Residue replacements in a minibinder against a Hymenobacter YCII-related protein

The binder covers a mostly helical surface of the YCII-related domain-containing protein from Hymenobacter. Leucine, alanine and phenylalanine form a nonpolar patch there, bordered by glutamate, arginine and glutamine side chains, with a strand and nearby loops completing the site. All structures and outcomes described here are computational predictions, and none has been checked by experiment.

Target sequence: MSLFAYLLQPAGGTLSCPEAAQAEAEILAAHFRHLQRLQVGHLLKLAGVGGQANFGMVLFEAESSAMAEAVMNADPLVSSGCMTAQCVPFQIVLQSMSTQLPNAA

Starting binder, 90 residues: SEEELELLEDIFFDVITALFKGVATGGITVSEANKILDKAHDEIMKLLDEIAKKNGKLKPKVEEKKRQLKQVKAAAKLYFEILEERRKAQ

Here is the predicted structure of the unmutated complex.
Amino acid sequence: MSLFAYLLQPAGGTLSCPEAAQAEAEILAAHFRHLQRLQVGHLLKLAGVGGQANFGMVLFEAESSAMAEAVMNADPLVSSGCMTAQCVPFQIVLQSMSTQLPNAA
Amino acid sequence: SEEELELLEDIFFDVITALFKGVATGGITVSEANKILDKAHDEIMKLLDEIAKKNGKLKPKVEEKKRQLKQVKAAAKLYFEILEERRKAQ
């Protein structure tokens, strides 16, 4: 098992119809289910959003780069085309495991 | 049973899906979505506790599921705000 990260960024374009808004809501709910499956499998290490939700990060374990890319491509935010992502190998250089510090960023 | 845990989890995510749709379309407010989610979460917590009472061996799994779903609830509330902001920006 190795550590991987994929970074989610907007694919561009603006959806302007009500049907598009409902489709995005369904895709977002499916994305939550995708993350929860990783969490149940003890593969998910961190998932978060940055900025005004125009940046996401998913940190997880997989057996290989090929499997990690499959996990990323199975993310409904990626497979739907709503967001683009790049999956990269990841190594933790430093990590704080303290009892919750104030949110620094 | 473990199947009951999966069913309750599925129900919780179905509620979240409906609330995401409601907020995204303007059918409900963020405040209304938060209240509905809190009520659903409380009910799911009660049902999970009943499973642990019926089968004490599942208690560690029930407690872990409760922690996971509490995190899911907090994340969903964050995204209610995001969905509302995106709707208003259109």

The starting binder meets the target through helices 1 and 3. Its F13, F20, A75, Y79 and L83 gather around target L28 and F32, while its D10 and K21 form salt bridges with target R33 and E26, respectively. Every replacement is made in the binder, on the running best, which is initially the starting design.

1. E9->G scores level with the starting design and is not carried forward. In helix 1, E9 lies against target Q36 and hydrogen-bonds to it, whereas glycine makes no lasting contact. This polar interaction therefore seems to contribute little.

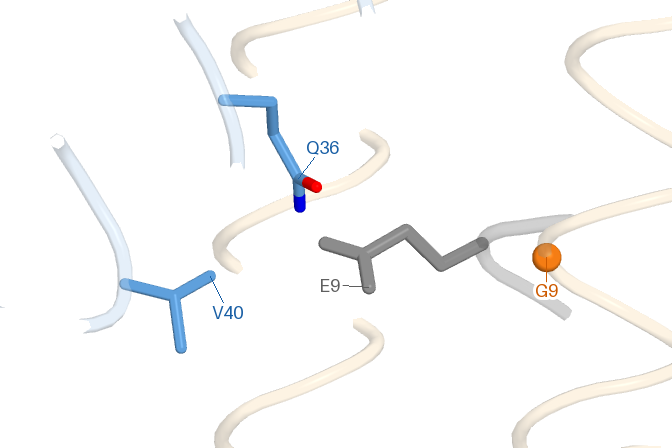
E9->G, with the old side chain in gray, the new residue in orange, and target Q36 and V40 in blue. Only one of the repeated predictions is pictured each time, with dashes for its possible hydrogen bonds; a bond that most other predictions lack is treated as absent in the text.

2. The design with Q71->S + A75->L scores below the running best and is dropped. Both positions lie in helix 3, where Q71 hydrogen-bonds to target Q39 and A75 rests on target F32. The altered binder cannot be placed reliably, so its contacts are unknown. Serine may be too short for the bond, or leucine too large for the space, but the pair does not separate these possibilities.

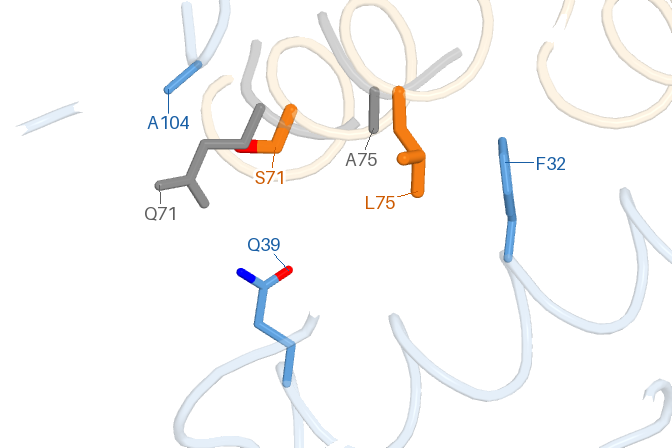
Q71->S + A75->L, shown with target F32, Q39 and A104.

3. With D14->K, the design scores about even with the running best, which stays. D14 in helix 1 only grazes target R33, and lysine finds no regular partner. Elsewhere, binder E9 gains a salt bridge to R33 and binder K21 meets target A25, without evident net benefit.

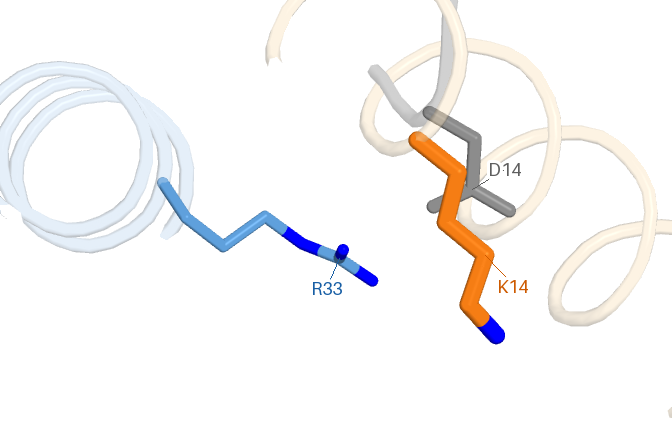
D14->K beside target R33.

4. L78->F scores on a par with the running best and is not kept. The larger ring turns a marginal contact between helix 3 and target V49, a strand residue, into real packing. Covering this valine more fully apparently adds little.

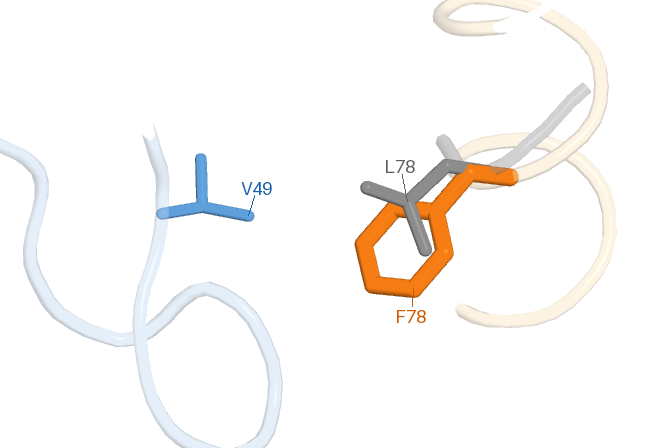
L78->F, with target V49 drawn.

5. Together, K21->T + A24->P score below the running best, and both are discarded. Beforehand, K21 lies along target E26 and pairs with its charge, and A24 touches target A21; afterwards the binder's placement is uncertain. Threonine cannot form the salt bridge, and proline, lacking a backbone amide hydrogen, may distort helix 1. Either replacement could be responsible.

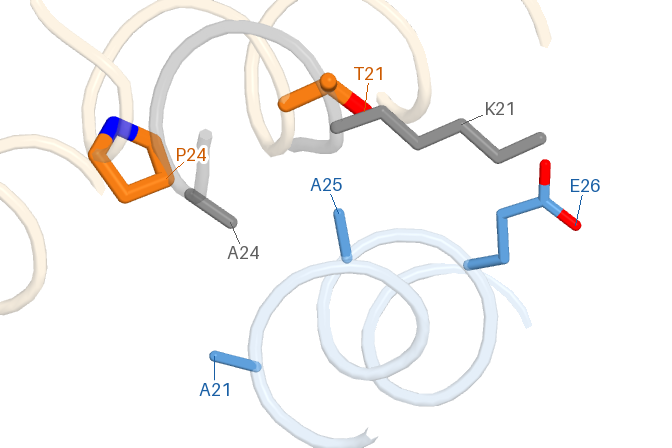
K21->T + A24->P near target A21, A25 and E26.

6. Y79->E scores below the running best, so tyrosine stays. From helix 3, its ring spans target L28, F32 and V49. Glutamate still reaches L28 and F32 but loses V49. The likely costs are reduced nonpolar coverage and a carboxylate set against side chains that cannot compensate for its lost water.

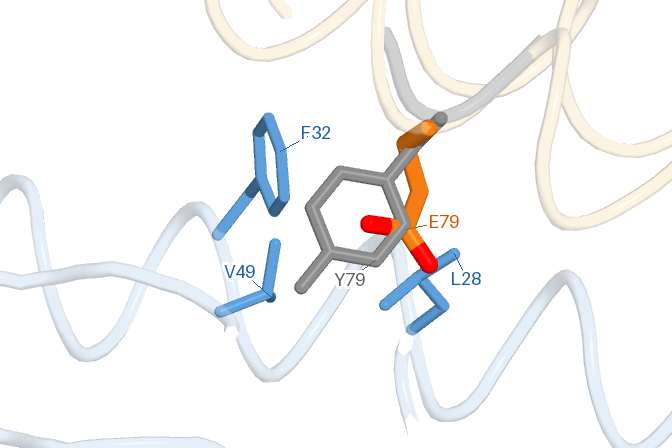
Y79->E among target L28, F32 and V49.

7. The L83->E design scores far below the running best and is set aside. L83, a turn beyond binder Y79, sits against target L28, and with glutamate there is no dependable model of the complex. As in design 6, a charge seems poorly suited to the nonpolar surface around L28.

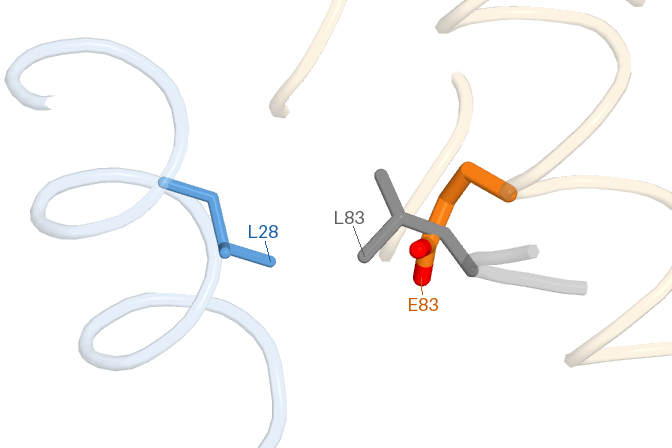
L83->E, shown with target L28.

8. On its own, A75->L scores below the running best and is not retained. Alanine's methyl group meets target F32, whereas leucine leaves the binding arrangement unresolved. This replacement could thus account for design 2 without Q71->S, whose own effect remains unknown. Helix 3 probably passes too close to the ring to admit a bulky side chain here.

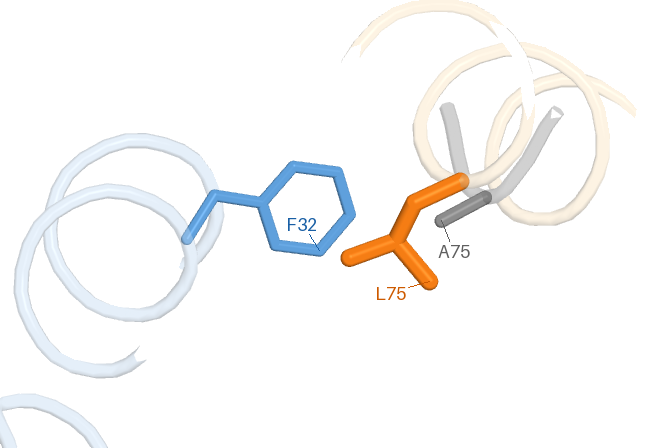
A75->L next to target F32.

9. Q68->N + Q90->N scores above the starting design and becomes the running best. In helix 3, Q68 leans on target Q39, while the shorter asparagine only brushes Q39 and neighboring V40. Binder position 90, in a loop at the chain's end, has no persistent target contact in either form. A salt bridge also appears between binder E9 and target R33, but it appeared in design 3 without benefit. The contacts do not clearly explain the gain, and neither replacement can be credited alone.

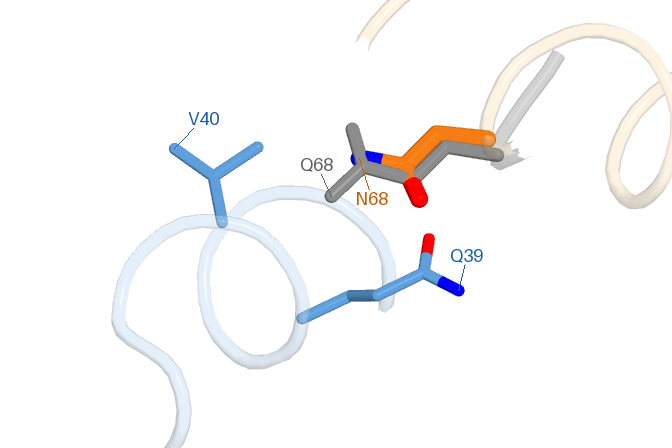
Q68->N, with target Q39 and V40.

10. With F13->M, the design scores above the running best and takes its place. Methionine in helix 1 contacts target F32, R33 and Q36, just as phenylalanine does, but the surroundings change. Binder I16 and V72 now reach F32, and binder D14 forms a salt bridge with R33. Meanwhile, binder E9 loses its bridge to R33 and its hydrogen bond to Q36, and binder F20 leaves target A25. A flexible, unbranched side chain may let both helices settle around F32 more closely than a rigid ring allows.

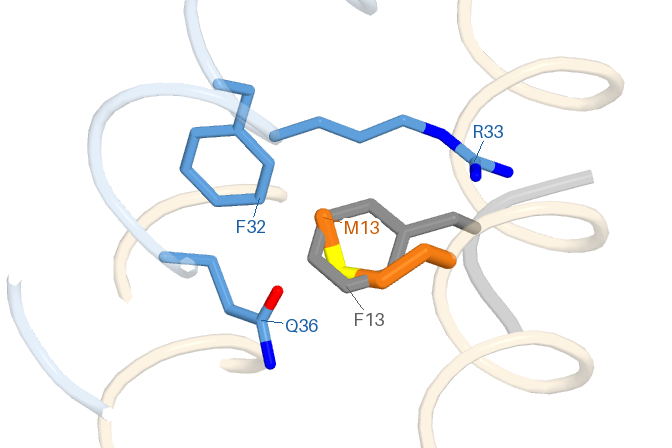
F13->M among target F32, R33 and Q36.

11. A76->V scores far below the new running best, and alanine is retained. Either residue touches target F32 from helix 3, but with valine, binder I16 and V72 lose their recently acquired contacts with that ring. The added bulk plausibly wedges the surfaces apart. Valine, being beta-branched, also suits a helix less well.

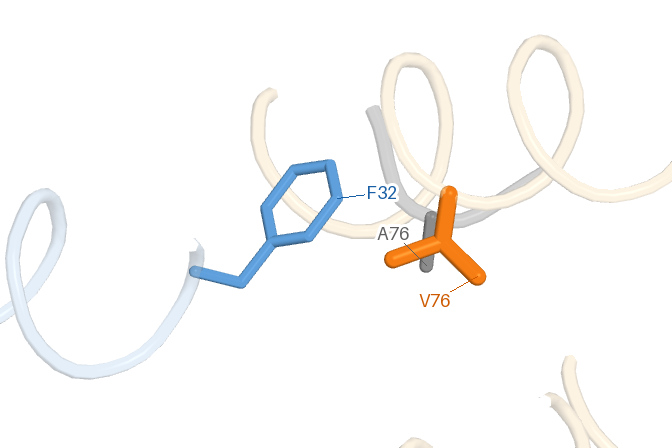
A76->V beside target F32.

12. The A75->G design scores above the running best and is carried forward. Removing the methyl group leaves only a faint contact with target F32, so the gain is not explained by added packing. Since leucine does worse than alanine here and glycine does better, clearance for the ring seems to matter more than direct contact, even at glycine's usual cost to helix stability.

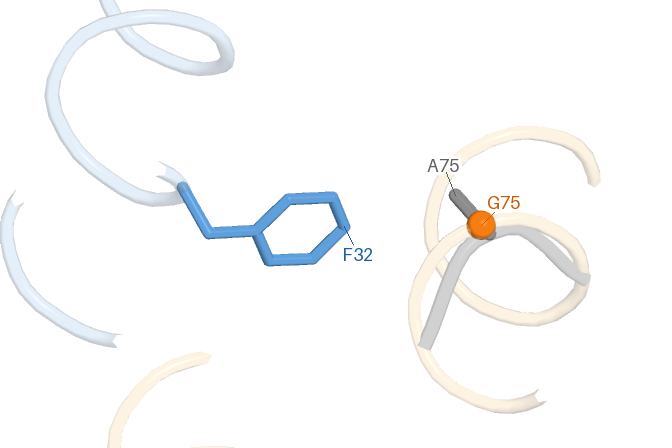
A75->G, with target F32 drawn.

13. K70->Y scores much the same as the running best and is left out. Neither lysine nor tyrosine at this helix 3 position engages the target consistently, which probably explains why exchanging a charge for an aromatic ring matters so little.

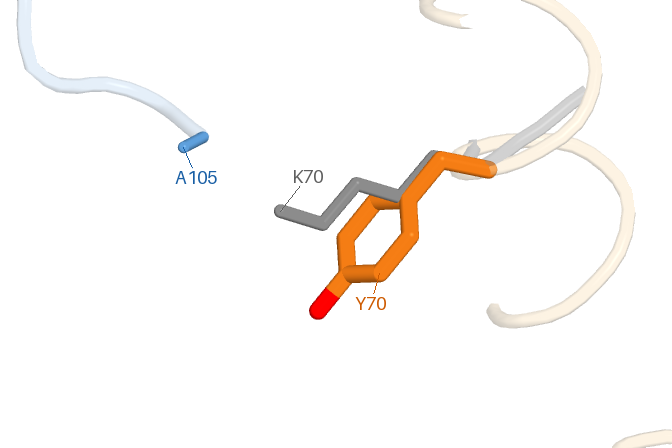
K70->Y, shown with target A105.

14. The combination I44->V + K70->Y scores level with the running best, which is unchanged. Position 44 in helix 2 has no sustained target contact before or after, and Y70 now skims target P102 and A104. Binder K21 loses its contact with target Q22, and binder Q71 its hydrogen bond to target Q39, suggesting that neither interaction is essential in this setting.

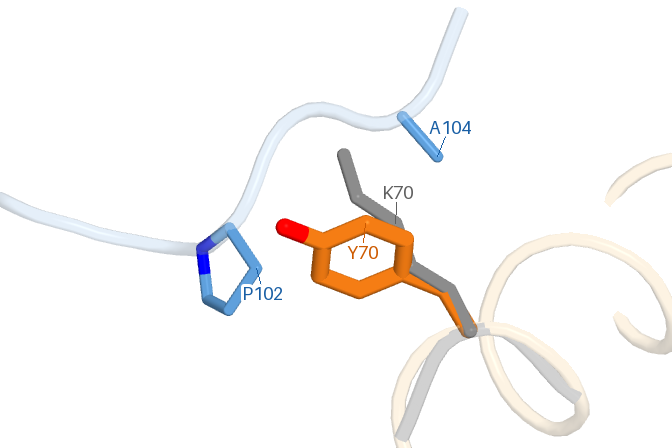
K70->Y near target P102 and A104.

15. A33->G + N55->D scores about equal to the running best and is not adopted. Binder position 33 lies in helix 2 and position 55 in a loop. Neither holds a contact with the target in either form, consistent with the neutral result.

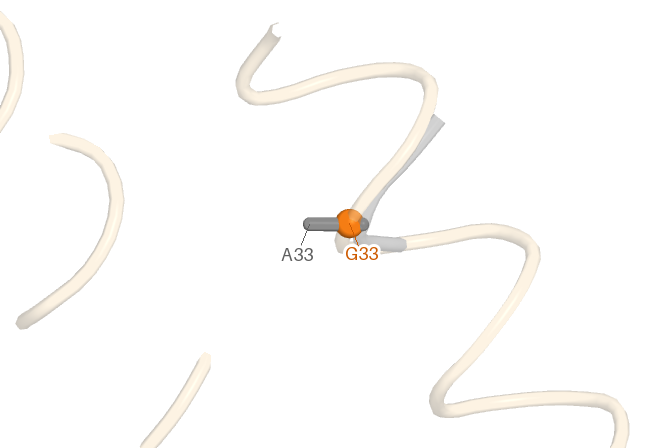
A33->G, with no target residue near enough to be drawn.

16. For R67->Q, the design scores on a par with the running best, so arginine remains. Neither side chain at this helix 3 position has a stable target partner. Binder L83 picks up a contact with target A25, which brings no apparent advantage.

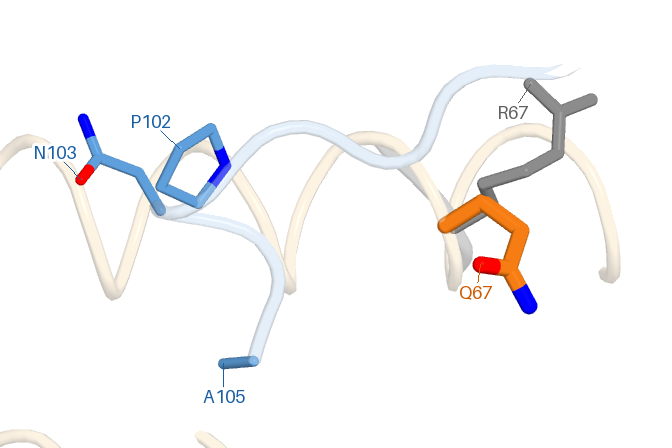
R67->Q, with target P102, N103 and A105.

17. M13->F + K21->R scores far below the running best and is rejected. In helix 1, the restored phenylalanine still contacts target F32, R33 and Q36. Arginine keeps lysine's contact with target Q22 and its salt bridge to target E26, but no longer lies along E26. Binder E64 also stops resting against target H42. Design 10 suggests that losing methionine contributes, but K21->R is not tested alone, and these modest contact changes do not explain the size of the drop.

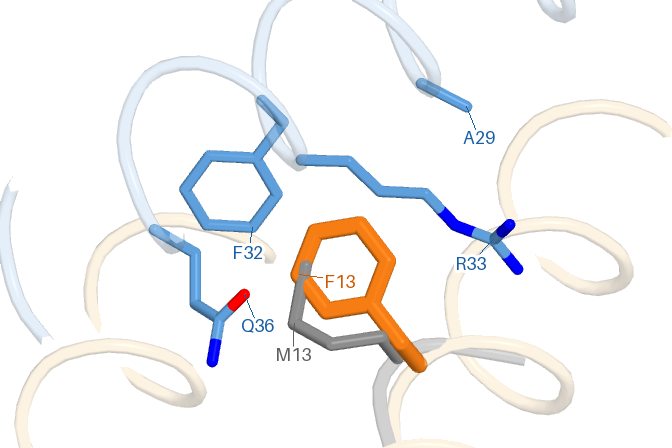
M13->F among target A29, F32, R33 and Q36.

18. A18->E scores even with the running best and is not taken up. Although position 18 belongs to helix 1, neither alanine nor glutamate maintains a target contact, so the added charge probably stays in solvent.

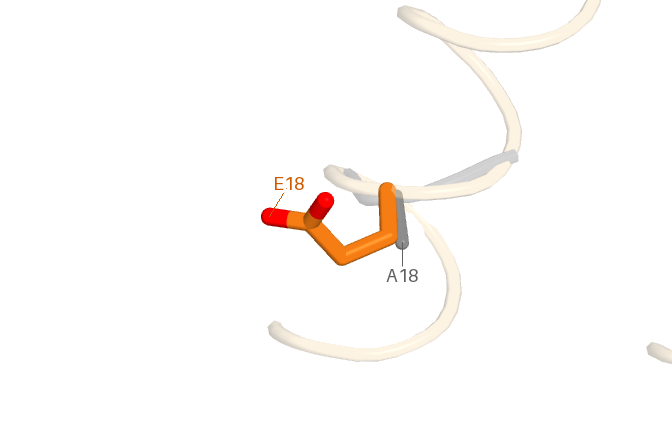
A18->E, with no target residue close enough to show.

The best design overall is design 12, which carries F13->M + Q68->N + A75->G + Q90->N. It scores far above the starting design, and its interface is predicted with confidence.

Final binder sequence: SEEELELLEDIFMDVITALFKGVATGGITVSEANKILDKAHDEIMKLLDEIAKKNGKLKPKVEEKKRNLKQVKAGAKLYFEILEERRKAN

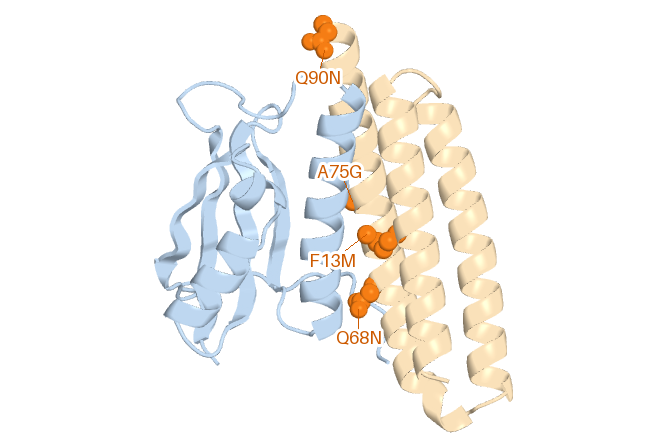
The final complex, with the target in pale blue, the binder in pale orange, and side chains that differ from the start as orange spheres.

Against this target, the predictions favor a close nonpolar fit around target L28 and F32. Binder M13, I16 and F20 from helix 1 and V72, A76 and Y79 from helix 3 surround F32, while F20, Y79 and L83 cover L28. Size appears to matter as much as hydrophobicity: flexible methionine is preferred to phenylalanine at binder position 13, glycine to alanine or leucine at 75, and alanine to valine at 76. Positions 79 and 83 do better with their large, uncharged tyrosine and leucine than with glutamate.

Around this core, the favored model has complementary polar side chains. Binder D14, K21 and R86 form salt bridges with target R33, E26 and E24, respectively, and binder E64 and Q71 hydrogen-bond to target H42 and Q39. Their individual value is less certain, and the asparagines at binder positions 68 and 90 are supported only as a pair.

For predicted binding, the changes to avoid are added bulk at binder positions 75 and 76 and negative charge at 79 and 83. Replacing binder K21 or putting proline at 24 also warrants caution, although that evidence comes from combined replacements. Single replacements at the rim or away from the interface make little difference, so the predictions mainly reward enclosing target F32 while leaving its ring enough room.